Substitutions in a nanobody directed at a Eubacteriales DNA packaging protein

Target, a DNA packaging protein from Eubacteriales (possibly a single domain of it): MIITLEEAKNLLRVDFEEDNGLIQTLINTIPQYLENKTGRPWDTDVINPLVKTLAGFLLKSWYDGSTPQLEKTIENIIATLTPMAR

Starting binder, a nanobody (VHH): DVQLVESGGGLVQPGGSLRLSCAASGRTFSPVVMGWFRQAPGKAREFVVAILGRDGKYDAVSLEGRFTISRDNAKNTVYLQINSLRPEDTAVYYCASTNTPIEAPEGFEDAADYWGQGTLVTVSS

In silico complex, binder last:
Amino acid sequence: MIITLEEAKNLLRVDFEEDNGLIQTLINTIPQYLENKTGRPWDTDVINPLVKTLAGFLLKSWYDGSTPQLEKTIENIIATLTPMAR
Amino acid sequence: DVQLVESGGGLVQPGGSLRLSCAASGRTFSPVVMGWFRQAPGKAREFVVAILGRDGKYDAVSLEGRFTISRDNAKNTVYLQINSLRPEDTAVYYCASTNTPIEAPEGFEDAADYWGQGTLVTVSS
Repeated sequence: MIITLEEAKNLLRVDFEEDNGLIQTLINTIPQYLENKTGRPWDTDVINPLVKTLAGFLLKSWYDGSTPQLEKTIENIIATLTPMAR
Repeated sequence: DVQLVESGGGLVQPGGSLRLSCAASGRTFSPVVMGWFRQAPGKAREFVVAILGRDGKYDAVSLEGRFTISRDNAKNTVYLQINSLRPEDTAVYYCASTNTPIEAPEGFEDAADYWGQGTLVTVSS
């Protein structure tokens, strides 16, 4: 698992339970989103630390709303994870 | 599968207010995007309001802020508050949702996985 509900709530600074379902739905989309963007799975036995960092940025973007800086950071990390063959 | 059920439609007077509800059922997780579209007789379906993530609220500019969306994530329910009702607001109002994250409402209609059957709002002239 790339990120847990507890880790996500701490990162998003959410200390109430009403949004647990919403946050969990966002968490559940991350593995397929990353596989679609990069061409390989990342939800493996050992989680790449950069992938966990990216998951946190995706959650902030989707839950709190994005900024141009956050979008750029997400794009750059995805490009780093994606195979270089073109 | 998720099912969306709208309620709260009916006949109202001009200048009145109405609150529509849309409940999502069938799964334990809350939809990521929920919102409302409407279709007046003889017109194309048009975007009304959406809520993205926690509280990213968006409305069609042409509606002049008369339409307000809110959600109750514990109940997987979204509400549409319609104020200062006008005869041109007469339409079938559709709830829509998706579990696919989007950053802005422009892609919502194409990304929507689930649509309700609609609830009719009639504003008398």

The site combines a helical surface of the target, bearing Leu22, Thr25, Leu26 and Thr29, with the aromatic pair Trp62 and Tyr63 and the acidic Asp19, Asp64 and Glu71. All structures and binding outcomes here are computed predictions, not measurements. Residues are numbered sequentially along each chain, not by an antibody scheme.

In the starting binder, Ser30 and Val32 of the CDR1 loop and Asn99 and Pro101 of CDR3 lie against the helical surface. Arg54 of CDR2 engages target Tyr63 and Asp64, and framework Asn73 hydrogen-bonds to target Asp19. Each candidate is made from, and compared with, the best design so far, called the template. All substitutions are in the binder.

Following p.Ser30His/p.Gly56Arg, predicted binding to the target is enhanced. In CDR1, His30 keeps the backbone hydrogen bond to target Thr25 and shifts its packing from target Leu22 to Gly21. In CDR2, Gly56 has no steady contact, whereas Arg56 hydrogen-bonds to target Ser61, including its backbone, rests against Gly65 and forms a salt bridge with Glu71. A long, positive hydrogen-bond donor plausibly suits this polar, acidic patch, although the effects of the two substitutions cannot be separated. Both are carried forward.

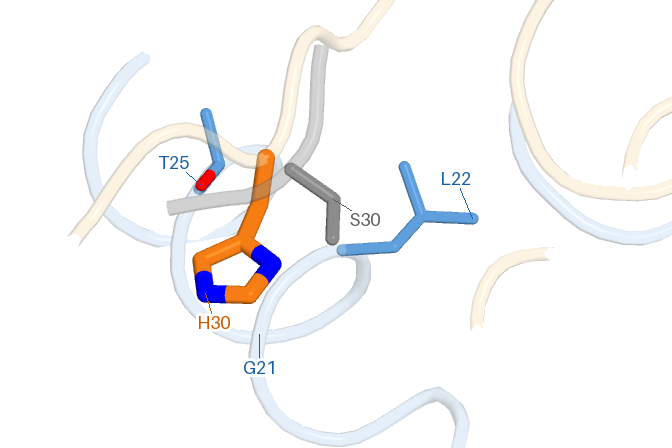
Substitution p.Ser30His, with the old side chain in gray, the new one in orange, and target Gly21, Leu22 and Thr25 in blue. These views use one predicted model apiece and draw its polar contacts as dashes; a bond that most other predictions lack is treated as absent in the text.

The pair p.Pro31His/p.Arg56Lys leaves the nanobody a much weaker predicted binder. In the template, Pro31 of CDR1 only grazes target Leu22, while Arg56 links target Ser61 and Glu71. The candidate cannot be placed reliably, so its contacts are unknown. Losing either the rigidity of proline or the hydrogen-bonding range of arginine could be responsible, and the template is kept.

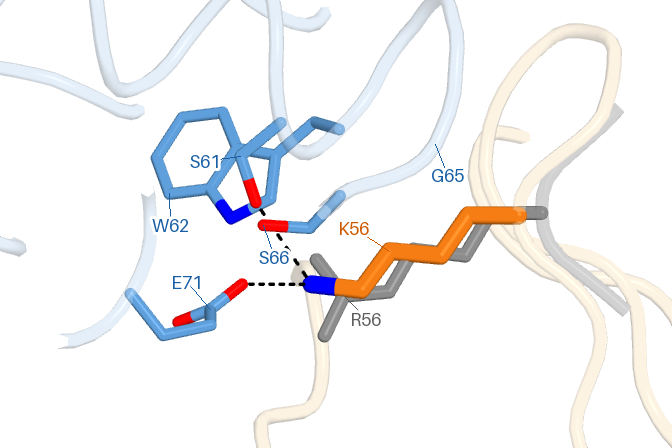
Substitution p.Arg56Lys, with target Ser61, Trp62, Gly65 and Glu71.

With p.Gly53Gln/p.Glu103Leu in place, predicted binding falls sharply, and no dependable complex emerges. Gly53 of CDR2 lies in light contact with target Leu22, Trp62 and Tyr63, where glutamine may not fit. In this template, Glu103 of CDR3 hydrogen-bonds to target Tyr33 and pairs with Lys37, interactions that a leucine side chain cannot make. Neither substitution is retained.

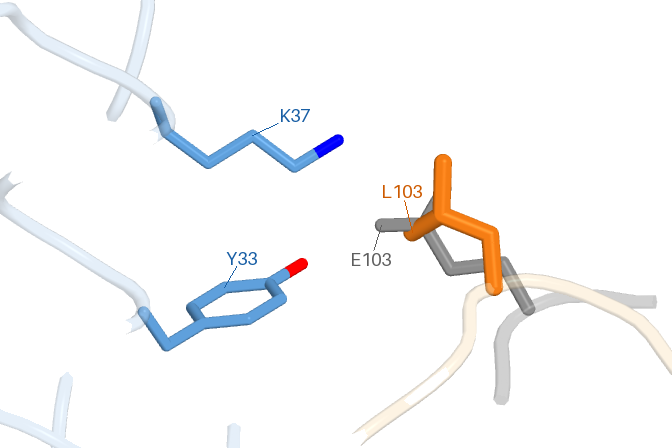
Substitution p.Glu103Leu, laid onto the template's pose, with target Tyr33 and Lys37.

The next candidate tries p.Leu52Phe/p.Gly53Tyr; binding drops steeply, per the model. Leu52 of CDR2 rests on target Trp62 in the template, beside binder Gly53. The candidate's position is unresolved, but adjacent aromatic rings may crowd a loop that already lies close to the target. The template is unchanged.

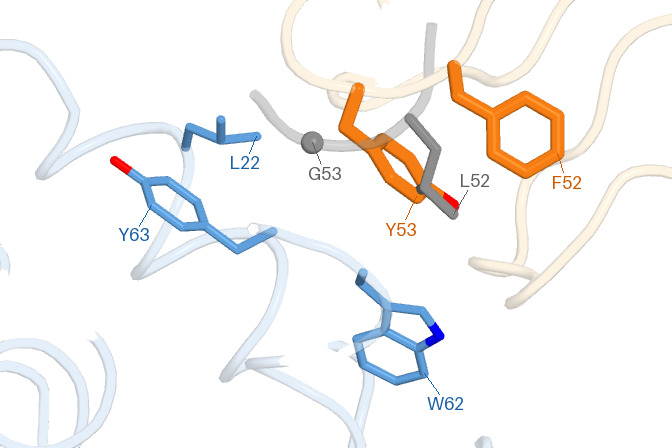
Substitutions p.Leu52Phe/p.Gly53Tyr, with target Leu22, Trp62 and Tyr63.

Following p.Asp55Arg/p.Pro101Val, modelled binding is enhanced. Arg55 of CDR2 preserves the backbone-to-backbone hydrogen bond with target Tyr63 and adds packing against Asp64, an acidic neighbor likely to favor arginine over aspartate. Val101 of CDR3 covers target Thr29 and Trp62, as the proline does. The gain comes even though binder Glu103 now approaches the like charge of target Glu71, and it cannot be assigned to either substitution alone. Both enter the template.

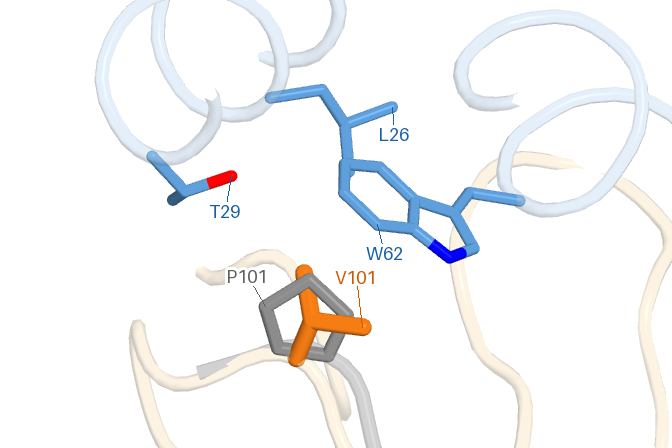
Substitution p.Pro101Val, with target Leu26, Thr29 and Trp62.

On its own, p.Gly53Ser leaves the nanobody a weaker binder in the prediction. Where glycine makes only glancing contact, Ser53 packs against target Tyr63 and hydrogen-bonds to its backbone, and binder Arg55 gains contacts with target Leu12, Arg13 and Tyr63. However, binder His30 loses target Gly21 and Thr25, and binder Val32 also leaves that threonine. Even a small side chain appears to shift the binder at the expense of CDR1, and glycine stays.

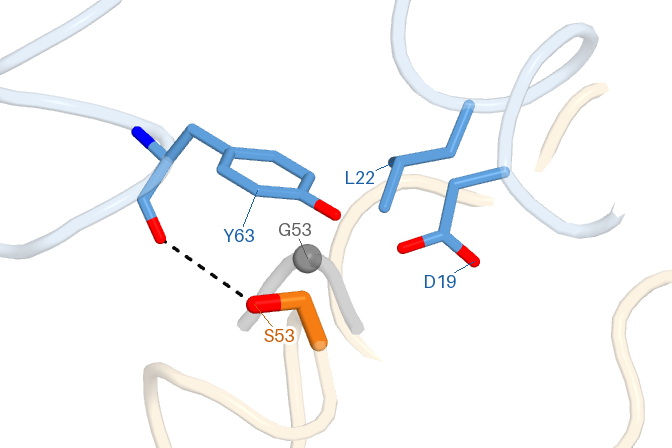
Substitution p.Gly53Ser, with the template laid onto the new pose beside target Asp19, Leu22 and Tyr63.

With p.Arg55Lys/p.Val101His in place, computed binding falls greatly. The template's Arg55 contacts target Tyr63 and Asp64, and its Val101 contacts target Thr29 and Trp62, but the candidate gives no trustworthy structure for comparison. Lysine keeps the charge, whereas histidine brings a larger, polar ring to a packing position. That makes histidine the likelier cause, though unproven, and both are discarded.

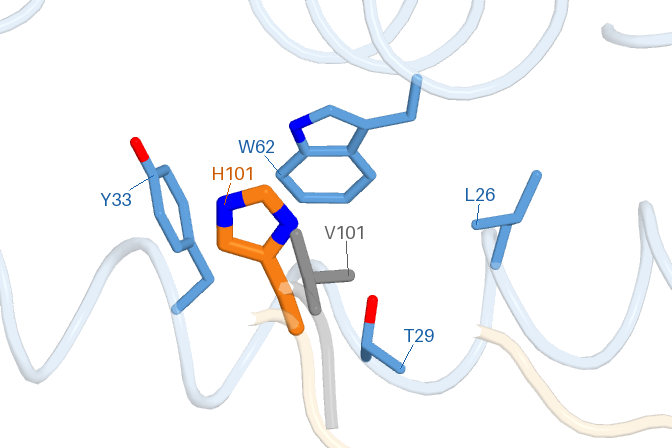
Substitution p.Val101His, with target Leu26, Thr29, Tyr33 and Trp62.

Another candidate tries p.Gly53Arg; binding drops sharply, per the model, and no reliable docking is found. This loss belongs to position 53 alone. The space between the binder backbone and target Leu22, Trp62 and Tyr63 is probably too tight for arginine, and the template stands.

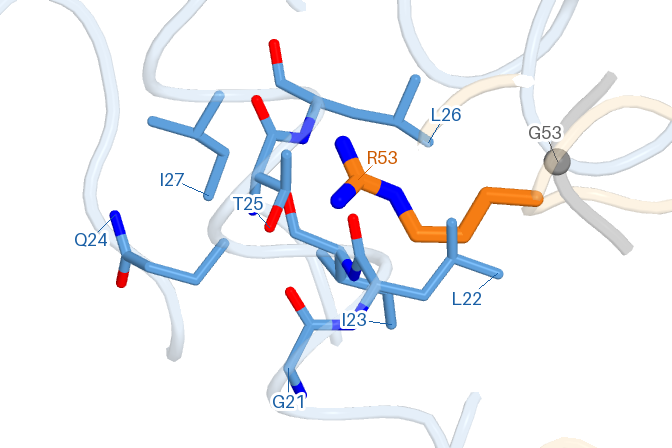
Substitution p.Gly53Arg, laid onto the template's pose, with target residues Gly21 through Ile27.

Following p.Arg56Asn, predicted binding is reduced. Asn56 still hydrogen-bonds to the backbone of target Ser61 and touches Gly65, but the additional bond to Ser61 and the salt bridge with Glu71 are gone. Binder Glu103 is no longer close to target Glu71, which evidently does not compensate. The short, neutral amide seems to do only part of arginine's job, and Arg56 is retained.

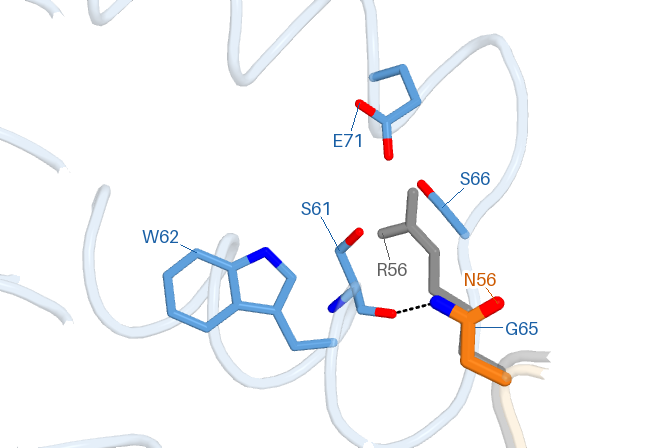
Substitution p.Arg56Asn, with target Ser61, Trp62, Gly65 and Glu71.

Substitution p.Glu103Ile leaves the nanobody a far weaker predicted binder. Ile103 packs against target Trp62 and removes the charge conflict with Glu71, but gives up glutamate's hydrogen bond and packing with target Tyr33. Binder Arg55 and Val101 also lose target Asp64 and Thr29, respectively. The polar attachment appears to be worth more than the repulsion costs, and Glu103 remains.

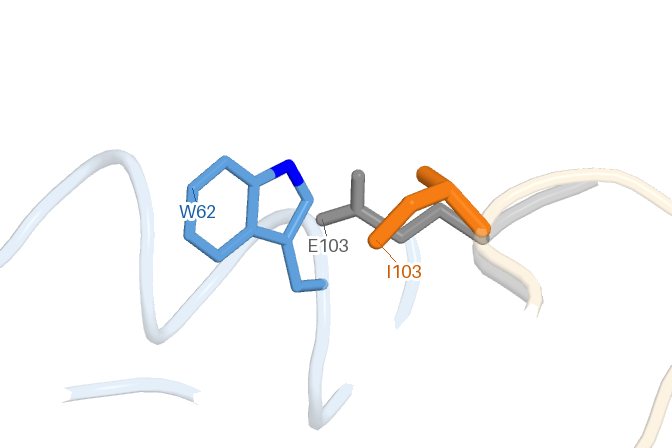
Substitution p.Glu103Ile, with the template laid onto the new pose beside target Trp62.

With p.Gly53Ile in place, expected binding falls steeply, and the binder has no well-defined placement. A hydrophobic side chain might seem a good match for target Leu22, Trp62 and Tyr63, yet isoleucine fares as arginine does. This points to limited room, or to a backbone shape that favors glycine, more than to polarity. The candidate is set aside.

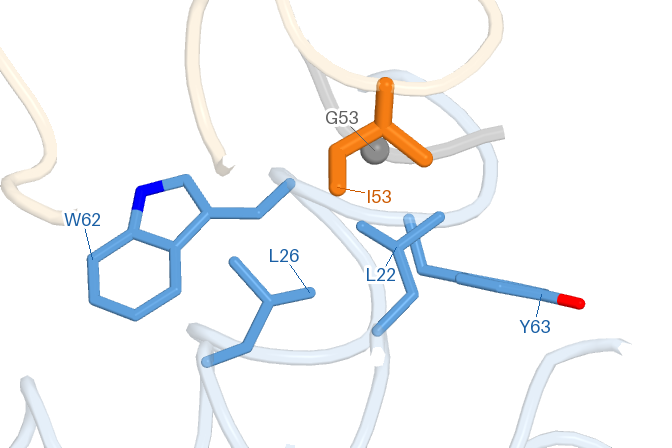
Substitution p.Gly53Ile, with target Leu22, Leu26, Trp62 and Tyr63.

The next candidate tries p.His30Gln/p.Gly53Leu; binding drops greatly, per the model. The complex is too uncertain to show whether Gln30 keeps histidine's contacts with target Gly21 and Thr25. The earlier results at position 53 suggest that leucine could suffice for the loss, so little is learned about glutamine. Neither is adopted.

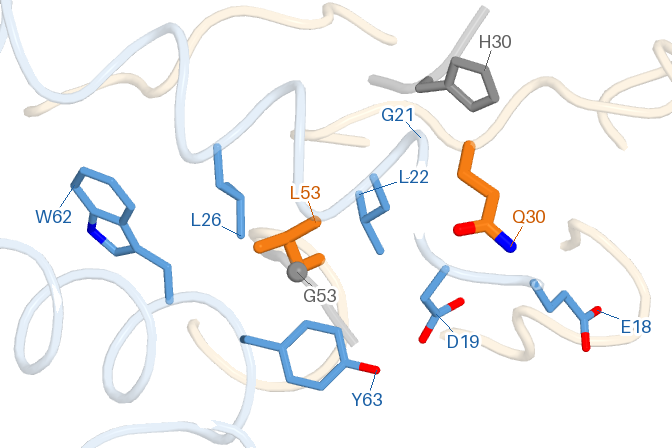
Substitutions p.His30Gln/p.Gly53Leu, with target residues including Gly21, Leu22, Trp62 and Tyr63.

Following p.Leu52Val/p.Arg56Asn, computed binding is greatly reduced. The shorter Val52 scarcely reaches target Trp62, and Asn56 retains target Gly65 but neither Ser61 nor Glu71. Binder Glu103 also stops packing against target Tyr33. The loss exceeds that of p.Arg56Asn alone, suggesting that leucine's reach helps to seat CDR2. The template is kept.

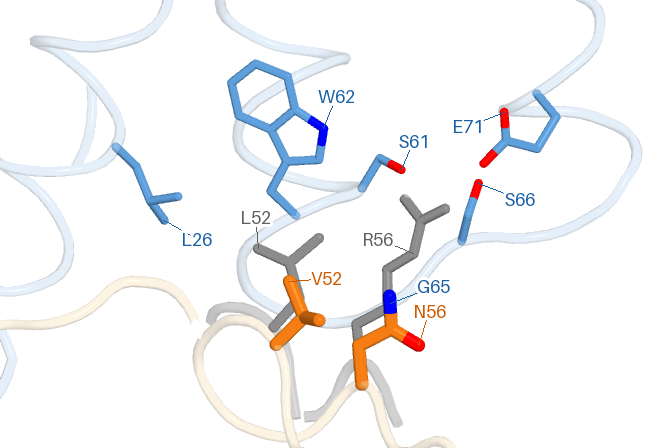
Substitutions p.Leu52Val/p.Arg56Asn, with target Leu26, Ser61, Trp62, Gly65 and Glu71.

By itself, p.Arg56Lys leaves the nanobody a much weaker binder in the model. Lys56 preserves the salt bridge with target Glu71 and the contact with Gly65 but no longer hydrogen-bonds to Ser61, and binder Val101 loses target Thr29. Asparagine alone, which keeps a bond to Ser61 without the charge, does less harm. Hydrogen bonding may therefore matter more here than charge, and arginine, which supplies both, stays.

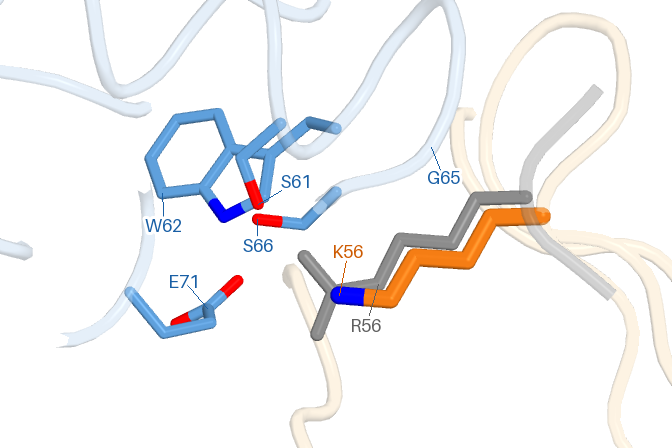
Substitution p.Arg56Lys, with target Ser61, Gly65, Ser66 and Glu71.

With p.Val32Pro in place, predicted binding rises. In CDR1, valine contacts target Thr25 and Leu26, whereas proline keeps only Thr25. Elsewhere, binder Glu103 gains packing against target Trp62. The local contacts do not explain the improvement, though proline may stiffen the loop in a favorable shape. This candidate becomes the template.

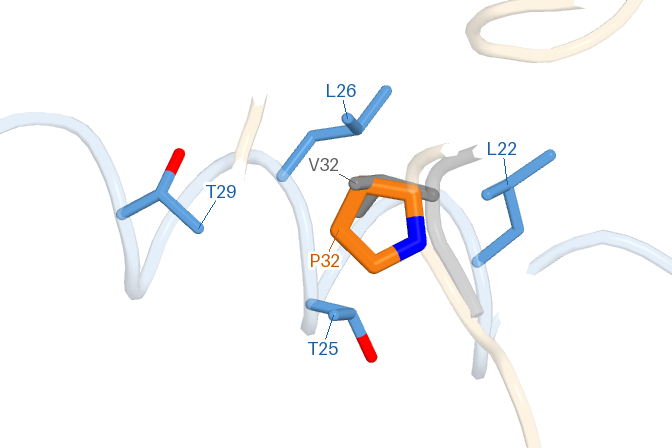
Substitution p.Val32Pro, with target Leu22, Thr25, Leu26 and Thr29.

Another candidate tries p.Leu52Val/p.Glu103Asp; binding drops sharply, per the model. Val52 still lies against target Trp62. Asp103 keeps target Tyr33 and trades the proximity to Glu71 for a salt bridge with Lys37, but loses glutamate's hydrogen bond and packing with Trp62. Binder His30 gains target Leu22. Shortening one or both side chains apparently outweighs the better charge pairing, and neither change is kept.

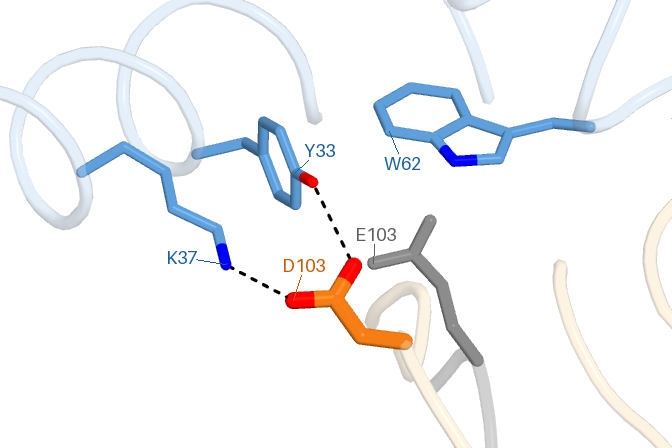
Substitution p.Glu103Asp, with target Tyr33, Lys37 and Trp62.

Following p.Pro31Thr/p.Leu52Ile, modelled binding is greatly reduced. Thr31 is as peripheral as proline, brushing target Leu22 and Thr25, and Ile52 keeps leucine's contact with target Trp62, although binder Glu103 no longer packs against that ring. These small differences hardly account for so large a loss. A looser CDR1 or branching near the CDR2 backbone may contribute, and the template stands.

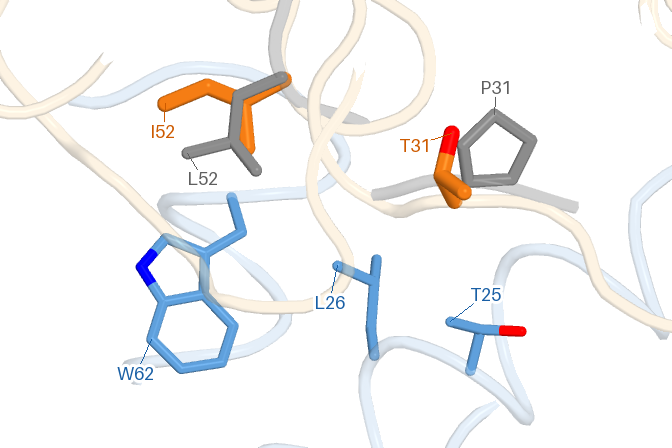
Substitutions p.Pro31Thr/p.Leu52Ile, with target Thr25, Leu26 and Trp62.

The best design overall carries p.Ser30His/p.Val32Pro/p.Asp55Arg/p.Gly56Arg/p.Pro101Val. It is predicted to bind far better than the starting nanobody, and its interface is modelled with confidence.

Final binder: DVQLVESGGGLVQPGGSLRLSCAASGRTFHPPVMGWFRQAPGKAREFVVAILGRRRKYDAVSLEGRFTISRDNAKNTVYLQINSLRPEDTAVYYCASTNTVIEAPEGFEDAADYWGQGTLVTVSS

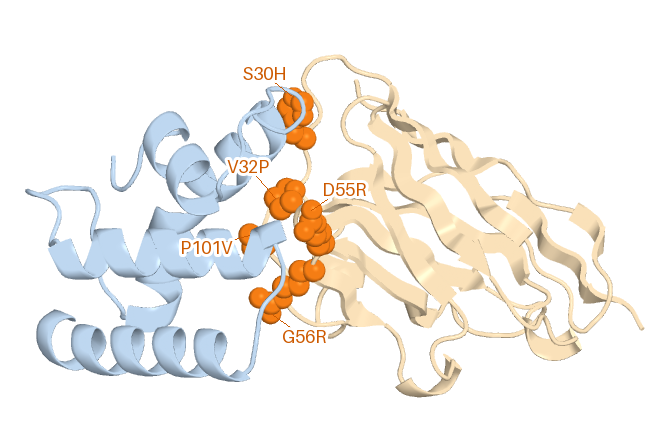
The final complex, with the target in pale blue, the binder in pale orange and the side chains that differ from the start as orange spheres.

The predictions favor a binder whose CDR2 fits closely around target Trp62 and Tyr63, with leucine at position 52, glycine at 53 and arginines facing the surrounding acidic residues. Binder Arg54 and Arg55 both bond to the backbone of target Tyr63, and meet target Asp19 and Asp64, respectively. Position 56 favors arginine, which joins hydrogen bonding at target Ser61 to a salt bridge with Glu71. Framework Arg71 and Asn73 add contacts with target Leu22 and Asp19, but, like Arg54, they are not varied here.

In CDR3, the predictions favor a compact nonpolar residue at 101, against target Thr29 and Trp62, and glutamate at 103, long and polar enough to bond to target Tyr33 and Trp62. In CDR1, they favor proline at 32 and continued contact with target Thr25. They disfavor every side chain tried at 53, lysine or asparagine at 56, and isoleucine at 103. Replacing binder Pro31 or Leu52, placing histidine at 101 and shortening Glu103 also look unfavorable, although that evidence comes only from paired substitutions.